Biochemist: The target is a bacterial SCP2 domain-containing protein: MKLSFLLFVLFLKLSRAARTHTAFKNYIGTVQLRILIKTADNRWGRVFIFDQGRVLSKSGADHPFDAALVWSDPNTAFKVMLAGTDEATFAAAAGGKVKVEGMAYYIQWFNDAVKLIM

The starting nanobody, numbered sequentially along its chain, is: QVQLVESGGGLVQAGDSLRLSCAASGLLSSINSIGWFRQAPGREREFVASIIWATGSTYGTDSVKGRFAISRDNAKNTMYLQMNSLKPEDTAVYYCAALTVTDDEPLKVYWGQGTQVTVSS

Structural biologist: Every structure and outcome here comes from computation, plausible but unconfirmed by measurement.

Biochemist: What does S33A/G35N do to the binder?

Structural biologist: It is predicted to be severely damaging. In CDR1, S33 rests against target F90 and G35 just grazes it, whereas the variant cannot be placed reliably. Asparagine may crowd a space that glycine leaves open, though losing the serine hydroxyl could also matter.

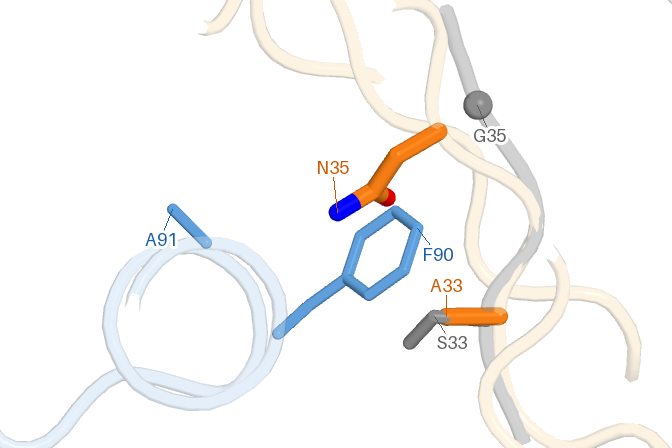
S33A/G35N is overlaid on the earlier pose near target F90 and A91, with old side chains gray, new ones orange and target residues blue. These views use one predicted model apiece and draw its polar contacts as dashes; the text counts only contacts that most of the models share.

Biochemist: And L99M/L107M, in CDR3?

Structural biologist: That pair is predicted to be tolerated, ranking about level, so the starting design remains the incumbent. M99 keeps the leucine's contact with target F90. L107 lies on target V98 and V100, while M107 shifts to A93, V98 and K99. Methionine's flexible, nonpolar chain plausibly fills much the same space.

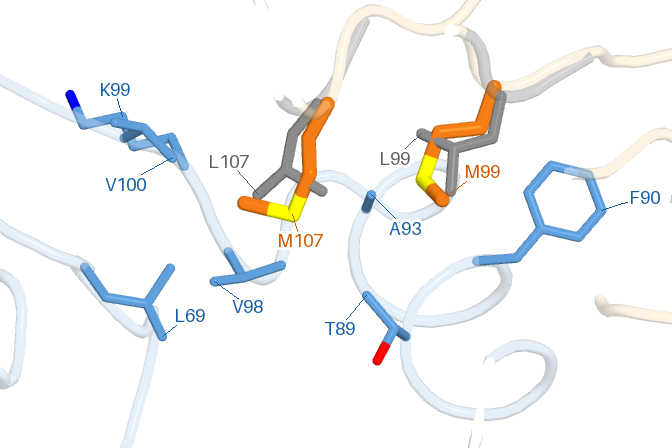
L99M/L107M is shown with target F90, A93, V98, K99 and V100.

Biochemist: How about S33F/D103F?

Structural biologist: It ranks far lower, with no dependable binding geometry. Binder S33 already meets target F90, so a phenyl ring may not fit there. D103 in CDR3 only skims target A104 and Y105, and its substitution cannot be judged separately.

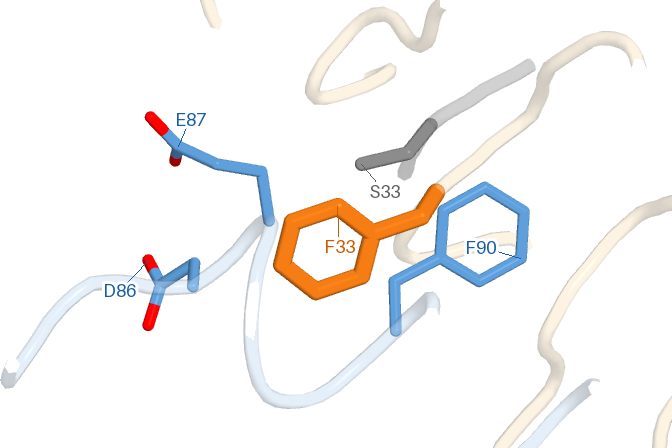
S33F appears beside target D86, E87 and F90.

Biochemist: What happens with T58Y/A97L?

Structural biologist: Affinity is expected to fall sharply, and the docking becomes uncertain. T58 in CDR2 has no consistent target contact, but A97 in CDR3 sits against target F90. I suspect leucine overfills the room beside that ring.

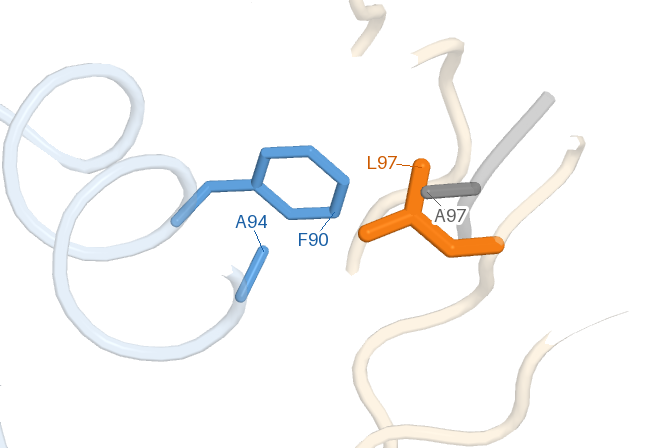
A97L is drawn with target F90 and A94.

Biochemist: And A97T/V101L?

Structural biologist: It comes out far behind in the prediction, again without a trustworthy pose. Binder V101 only brushes target Q108, while threonine adds a branch where A97 meets target F90. Both replacements fit a need for a small residue at 97, although neither is tested alone.

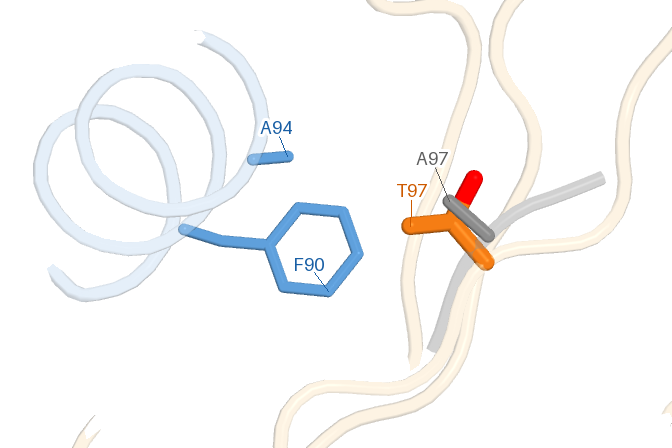
A97T is seen next to target F90 and A94.

Biochemist: What about G35E/S50Y?

Structural biologist: The prediction is heavily damaging, with no convincing complex. Binder G35 borders target F90, and S50 in CDR2 presses against it. A charged glutamate and a bulky tyrosine could each obstruct the hollow that receives the ring.

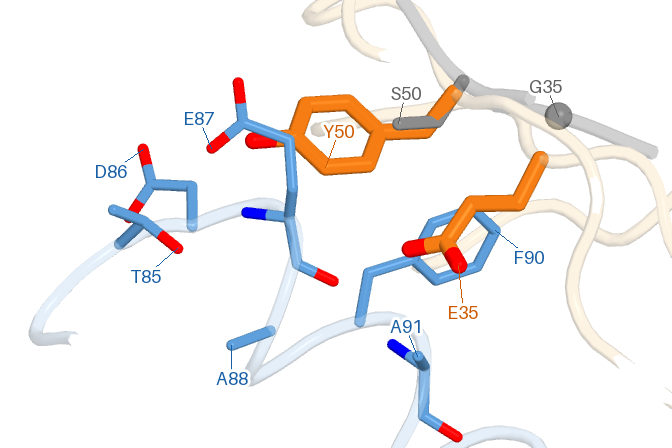
G35E/S50Y is overlaid on the earlier pose near target D86, E87, F90 and A91.

Biochemist: How does S50V/L107K fare?

Structural biologist: It ranks much lower, and its orientation on the target is unresolved. Valine replaces the small polar serine against target F90, and lysine brings charge to the leucine's site on target V98 and V100. Burying that charge would probably be costly, but either substitution could be responsible.

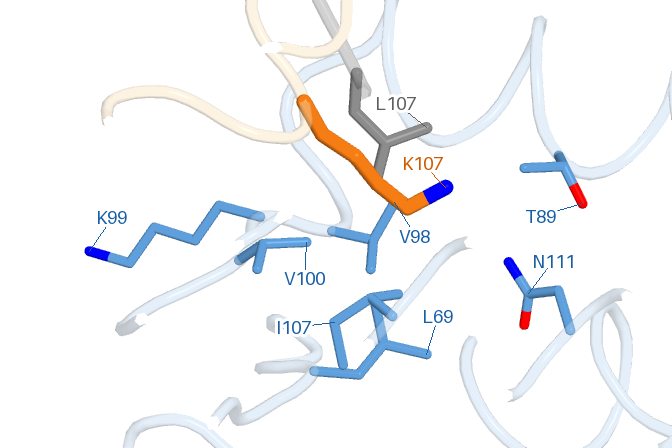
L107K is shown among target L69, V98, K99 and V100.

Biochemist: And V101A/D103Y?

Structural biologist: This variant is predicted to be advantageous and becomes the incumbent. Binder A101, like the valine, hardly reaches target Q108. Where D103 merely skimmed the surface, Y103 lies against target Y105, Q108 and W109, hydrogen-bonds to D112, and forms a backbone-to-backbone hydrogen bond with Y105. Binder L99 also picks up target T89.

Tyrosine suits this helical patch, offering a ring to the aromatic residues and a hydroxyl to the carboxylate. It is the likelier source of the gain, though V101A may contribute.

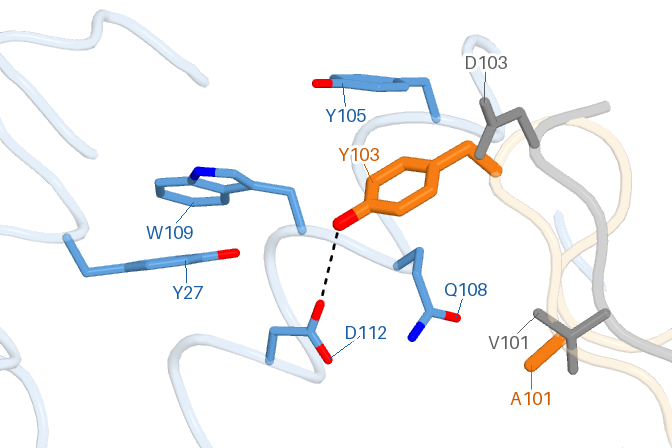
V101A/D103Y is drawn with target Y105, Q108, W109 and D112.

Biochemist: What does N32H/I34F do on that background?

Structural biologist: It is expected to enhance affinity greatly, and takes over as incumbent, retaining A101 and Y103. In CDR1, H32 settles against target D86, which asparagine scarcely reached, and imidazole is a reasonable partner for an acid. F34 stays as marginal to target F90 as isoleucine was, so any benefit may come from supporting the loops. Elsewhere, binder P106 gains target Q108 and binder V109 gains target F90, while L99 lets go of target T89.

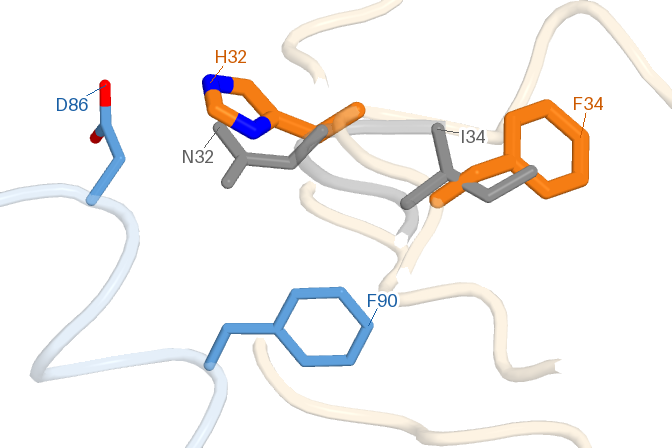
N32H/I34F appears with target D86 and F90.

Biochemist: What about S50D/V109A?

Structural biologist: It falls far behind the incumbent, and no reliable pose emerges. Aspartate puts a charge against target F90, while alanine trims the CDR3 valine that covers target F90, A93 and A94. Both plausibly weaken the same nonpolar contact area.

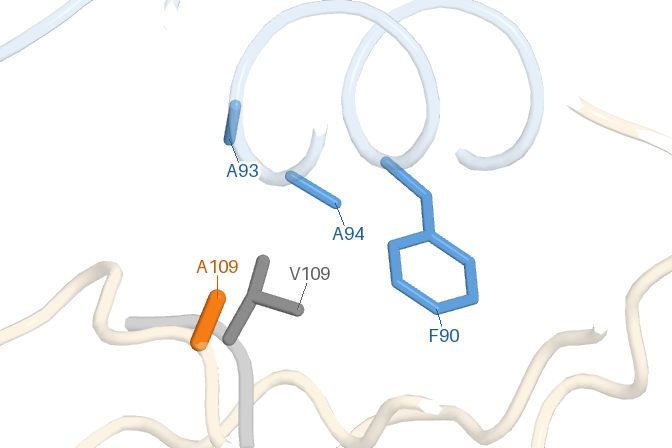
V109A is shown facing target F90, A93 and A94.

Biochemist: And L99V/L107R?

Structural biologist: A large loss of affinity is predicted, with the binder's placement in doubt. Valine shortens the side chain reaching target F90. Arginine, like lysine earlier, brings charge to target V98 and V100, which presumably prefer a hydrocarbon partner.

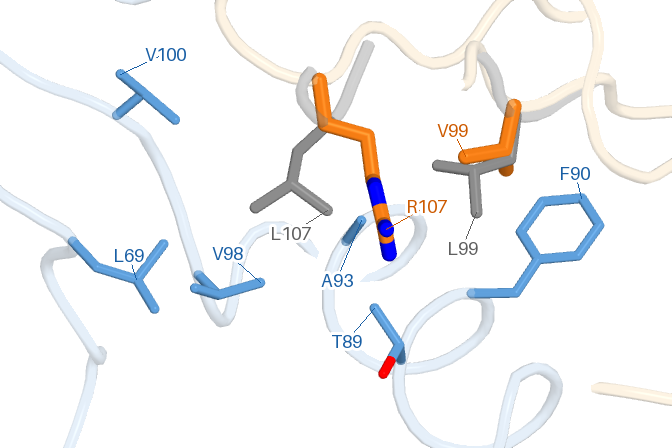
L99V/L107R is overlaid on the earlier pose near target F90, V98 and V100.

Biochemist: How does F34I/Y103D compare?

Structural biologist: It ranks far lower. Both positions revert to their starting residues, and I34 still only grazes target F90. D103 touches target Y105 but lacks the tyrosine's hydrogen bonds and its contacts with Q108 and W109. Binder P106 loses target I107 and Q108, and V109 loses target F90. Evidently H32 and A101 cannot sustain the predicted improvement by themselves.

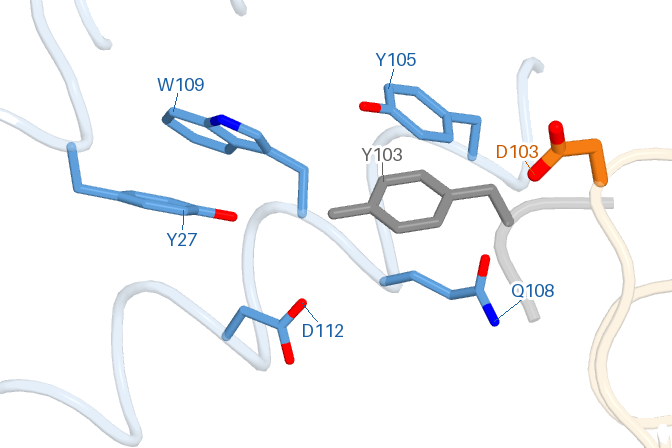
Y103D is seen with target Y105, Q108, W109 and D112.

Biochemist: What comes of S50G/L99I?

Structural biologist: It is predicted to be strongly damaging, leaving no well-defined complex. Both original binder residues contact target F90. Glycine removes a side chain, and isoleucine, like valine, branches close to the backbone. Since methionine is tolerated at 99, shape may matter there as much as hydrophobicity.

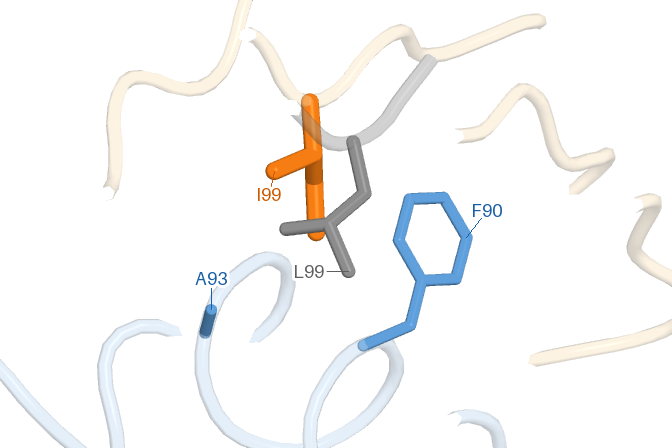
L99I is drawn beside target F90 and A93.

Biochemist: And F34L/L107F?

Structural biologist: That variant comes out well behind in the prediction. Binder L34 remains peripheral to target F90. F107 keeps target V100 but trades V98 for L69 and T89, and binder Y103 loses target Q108, W109 and the hydrogen bond to D112. The larger ring may displace CDR3, or the loop may miss support from F34.

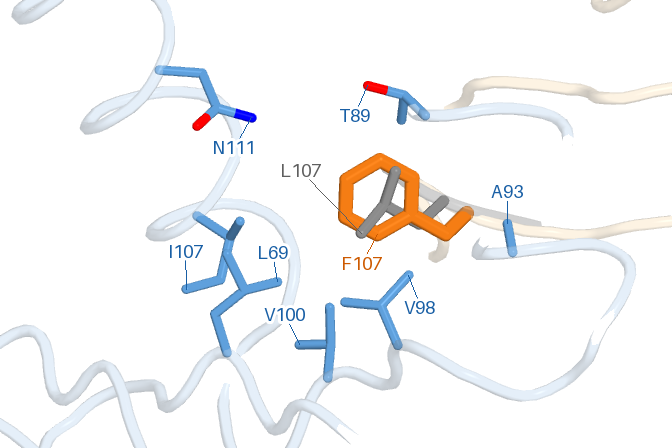
L107F is shown among target L69, T89, V98 and V100.

Biochemist: What about A98I/L107M?

Structural biologist: It is expected to reduce affinity substantially. Binder I98, like alanine, hardly touches target F90, while M107 keeps target V98 and V100 and adds A93. Binder I52 gains target E87, but Y103 loses target W109 and its bond to D112, and P106 loses target I107. Methionine at 107 is tolerated in an earlier background, so I suspect I98 of distorting the loop, though its own contacts do not explain the drop.

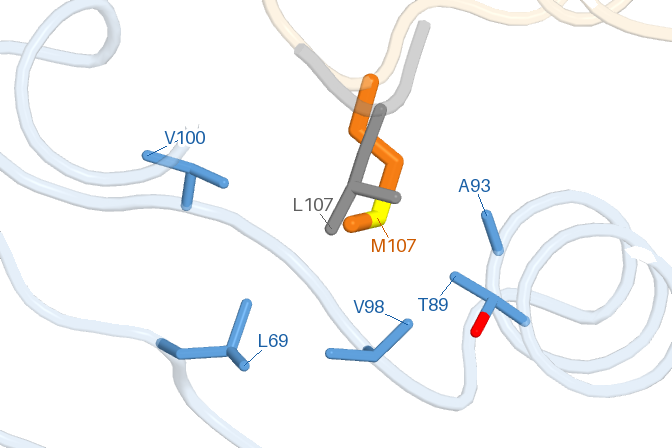
L107M appears with target A93, V98 and V100.

Biochemist: And Y103I/L107V?

Structural biologist: It ranks far below the incumbent and has no credible pose. Isoleucine lacks the ring that meets target Y105 and W109 and the hydroxyl suited to D112. Valine has less reach than leucine toward target V98 and V100, so both CDR3 footholds may suffer.

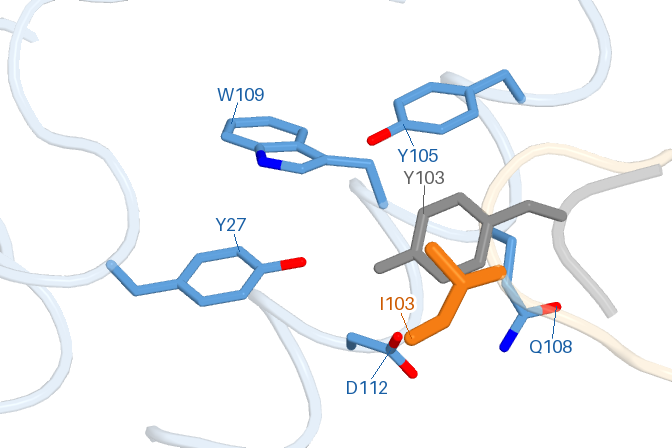
Y103I is overlaid on the earlier pose near target Y105, Q108, W109 and D112.

Biochemist: Which design ranks highest overall?

Structural biologist: The one carrying N32H/I34F/V101A/D103Y, which ranks far above the start and has a confidently predicted interface: QVQLVESGGGLVQAGDSLRLSCAASGLLSSIHSFGWFRQAPGREREFVASIIWATGSTYGTDSVKGRFAISRDNAKNTMYLQMNSLKPEDTAVYYCAALTATYDEPLKVYWGQGTQVTVSS

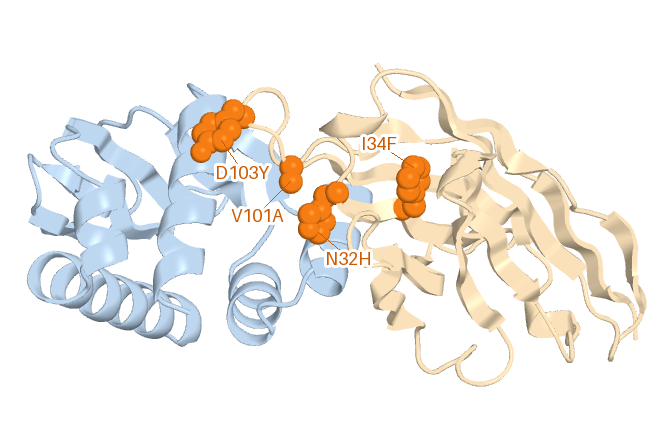
The whole final complex shows the target in pale blue, the binder in pale orange and the substituted side chains as orange spheres.

Biochemist: So what does this target want from a binder?

Structural biologist: The predictions favor a snug, uncharged enclosure for target F90: small residues at binder S33, G35, S50 and A97, with nonpolar F37, L99 and V109 around them. Framework F37, F47 and W111 cover the adjoining helix at target A91 and A94, while binder H32 and I52 meet target D86, and Y59 meets E87.

They also favor tyrosine at binder 103, for aromatic packing on target Y105 and W109 and hydrogen bonding to D112, with P106 alongside. Leucine at binder 107 suits target V98 and V100, and F34 and A98 seem worth keeping despite little direct contact.

Avoid bulk or charge around target F90, branching near the backbone at binder 99, and charged, shorter or aromatic residues at 107. Because every variant pairs substitutions, these preferences for individual positions remain inferences.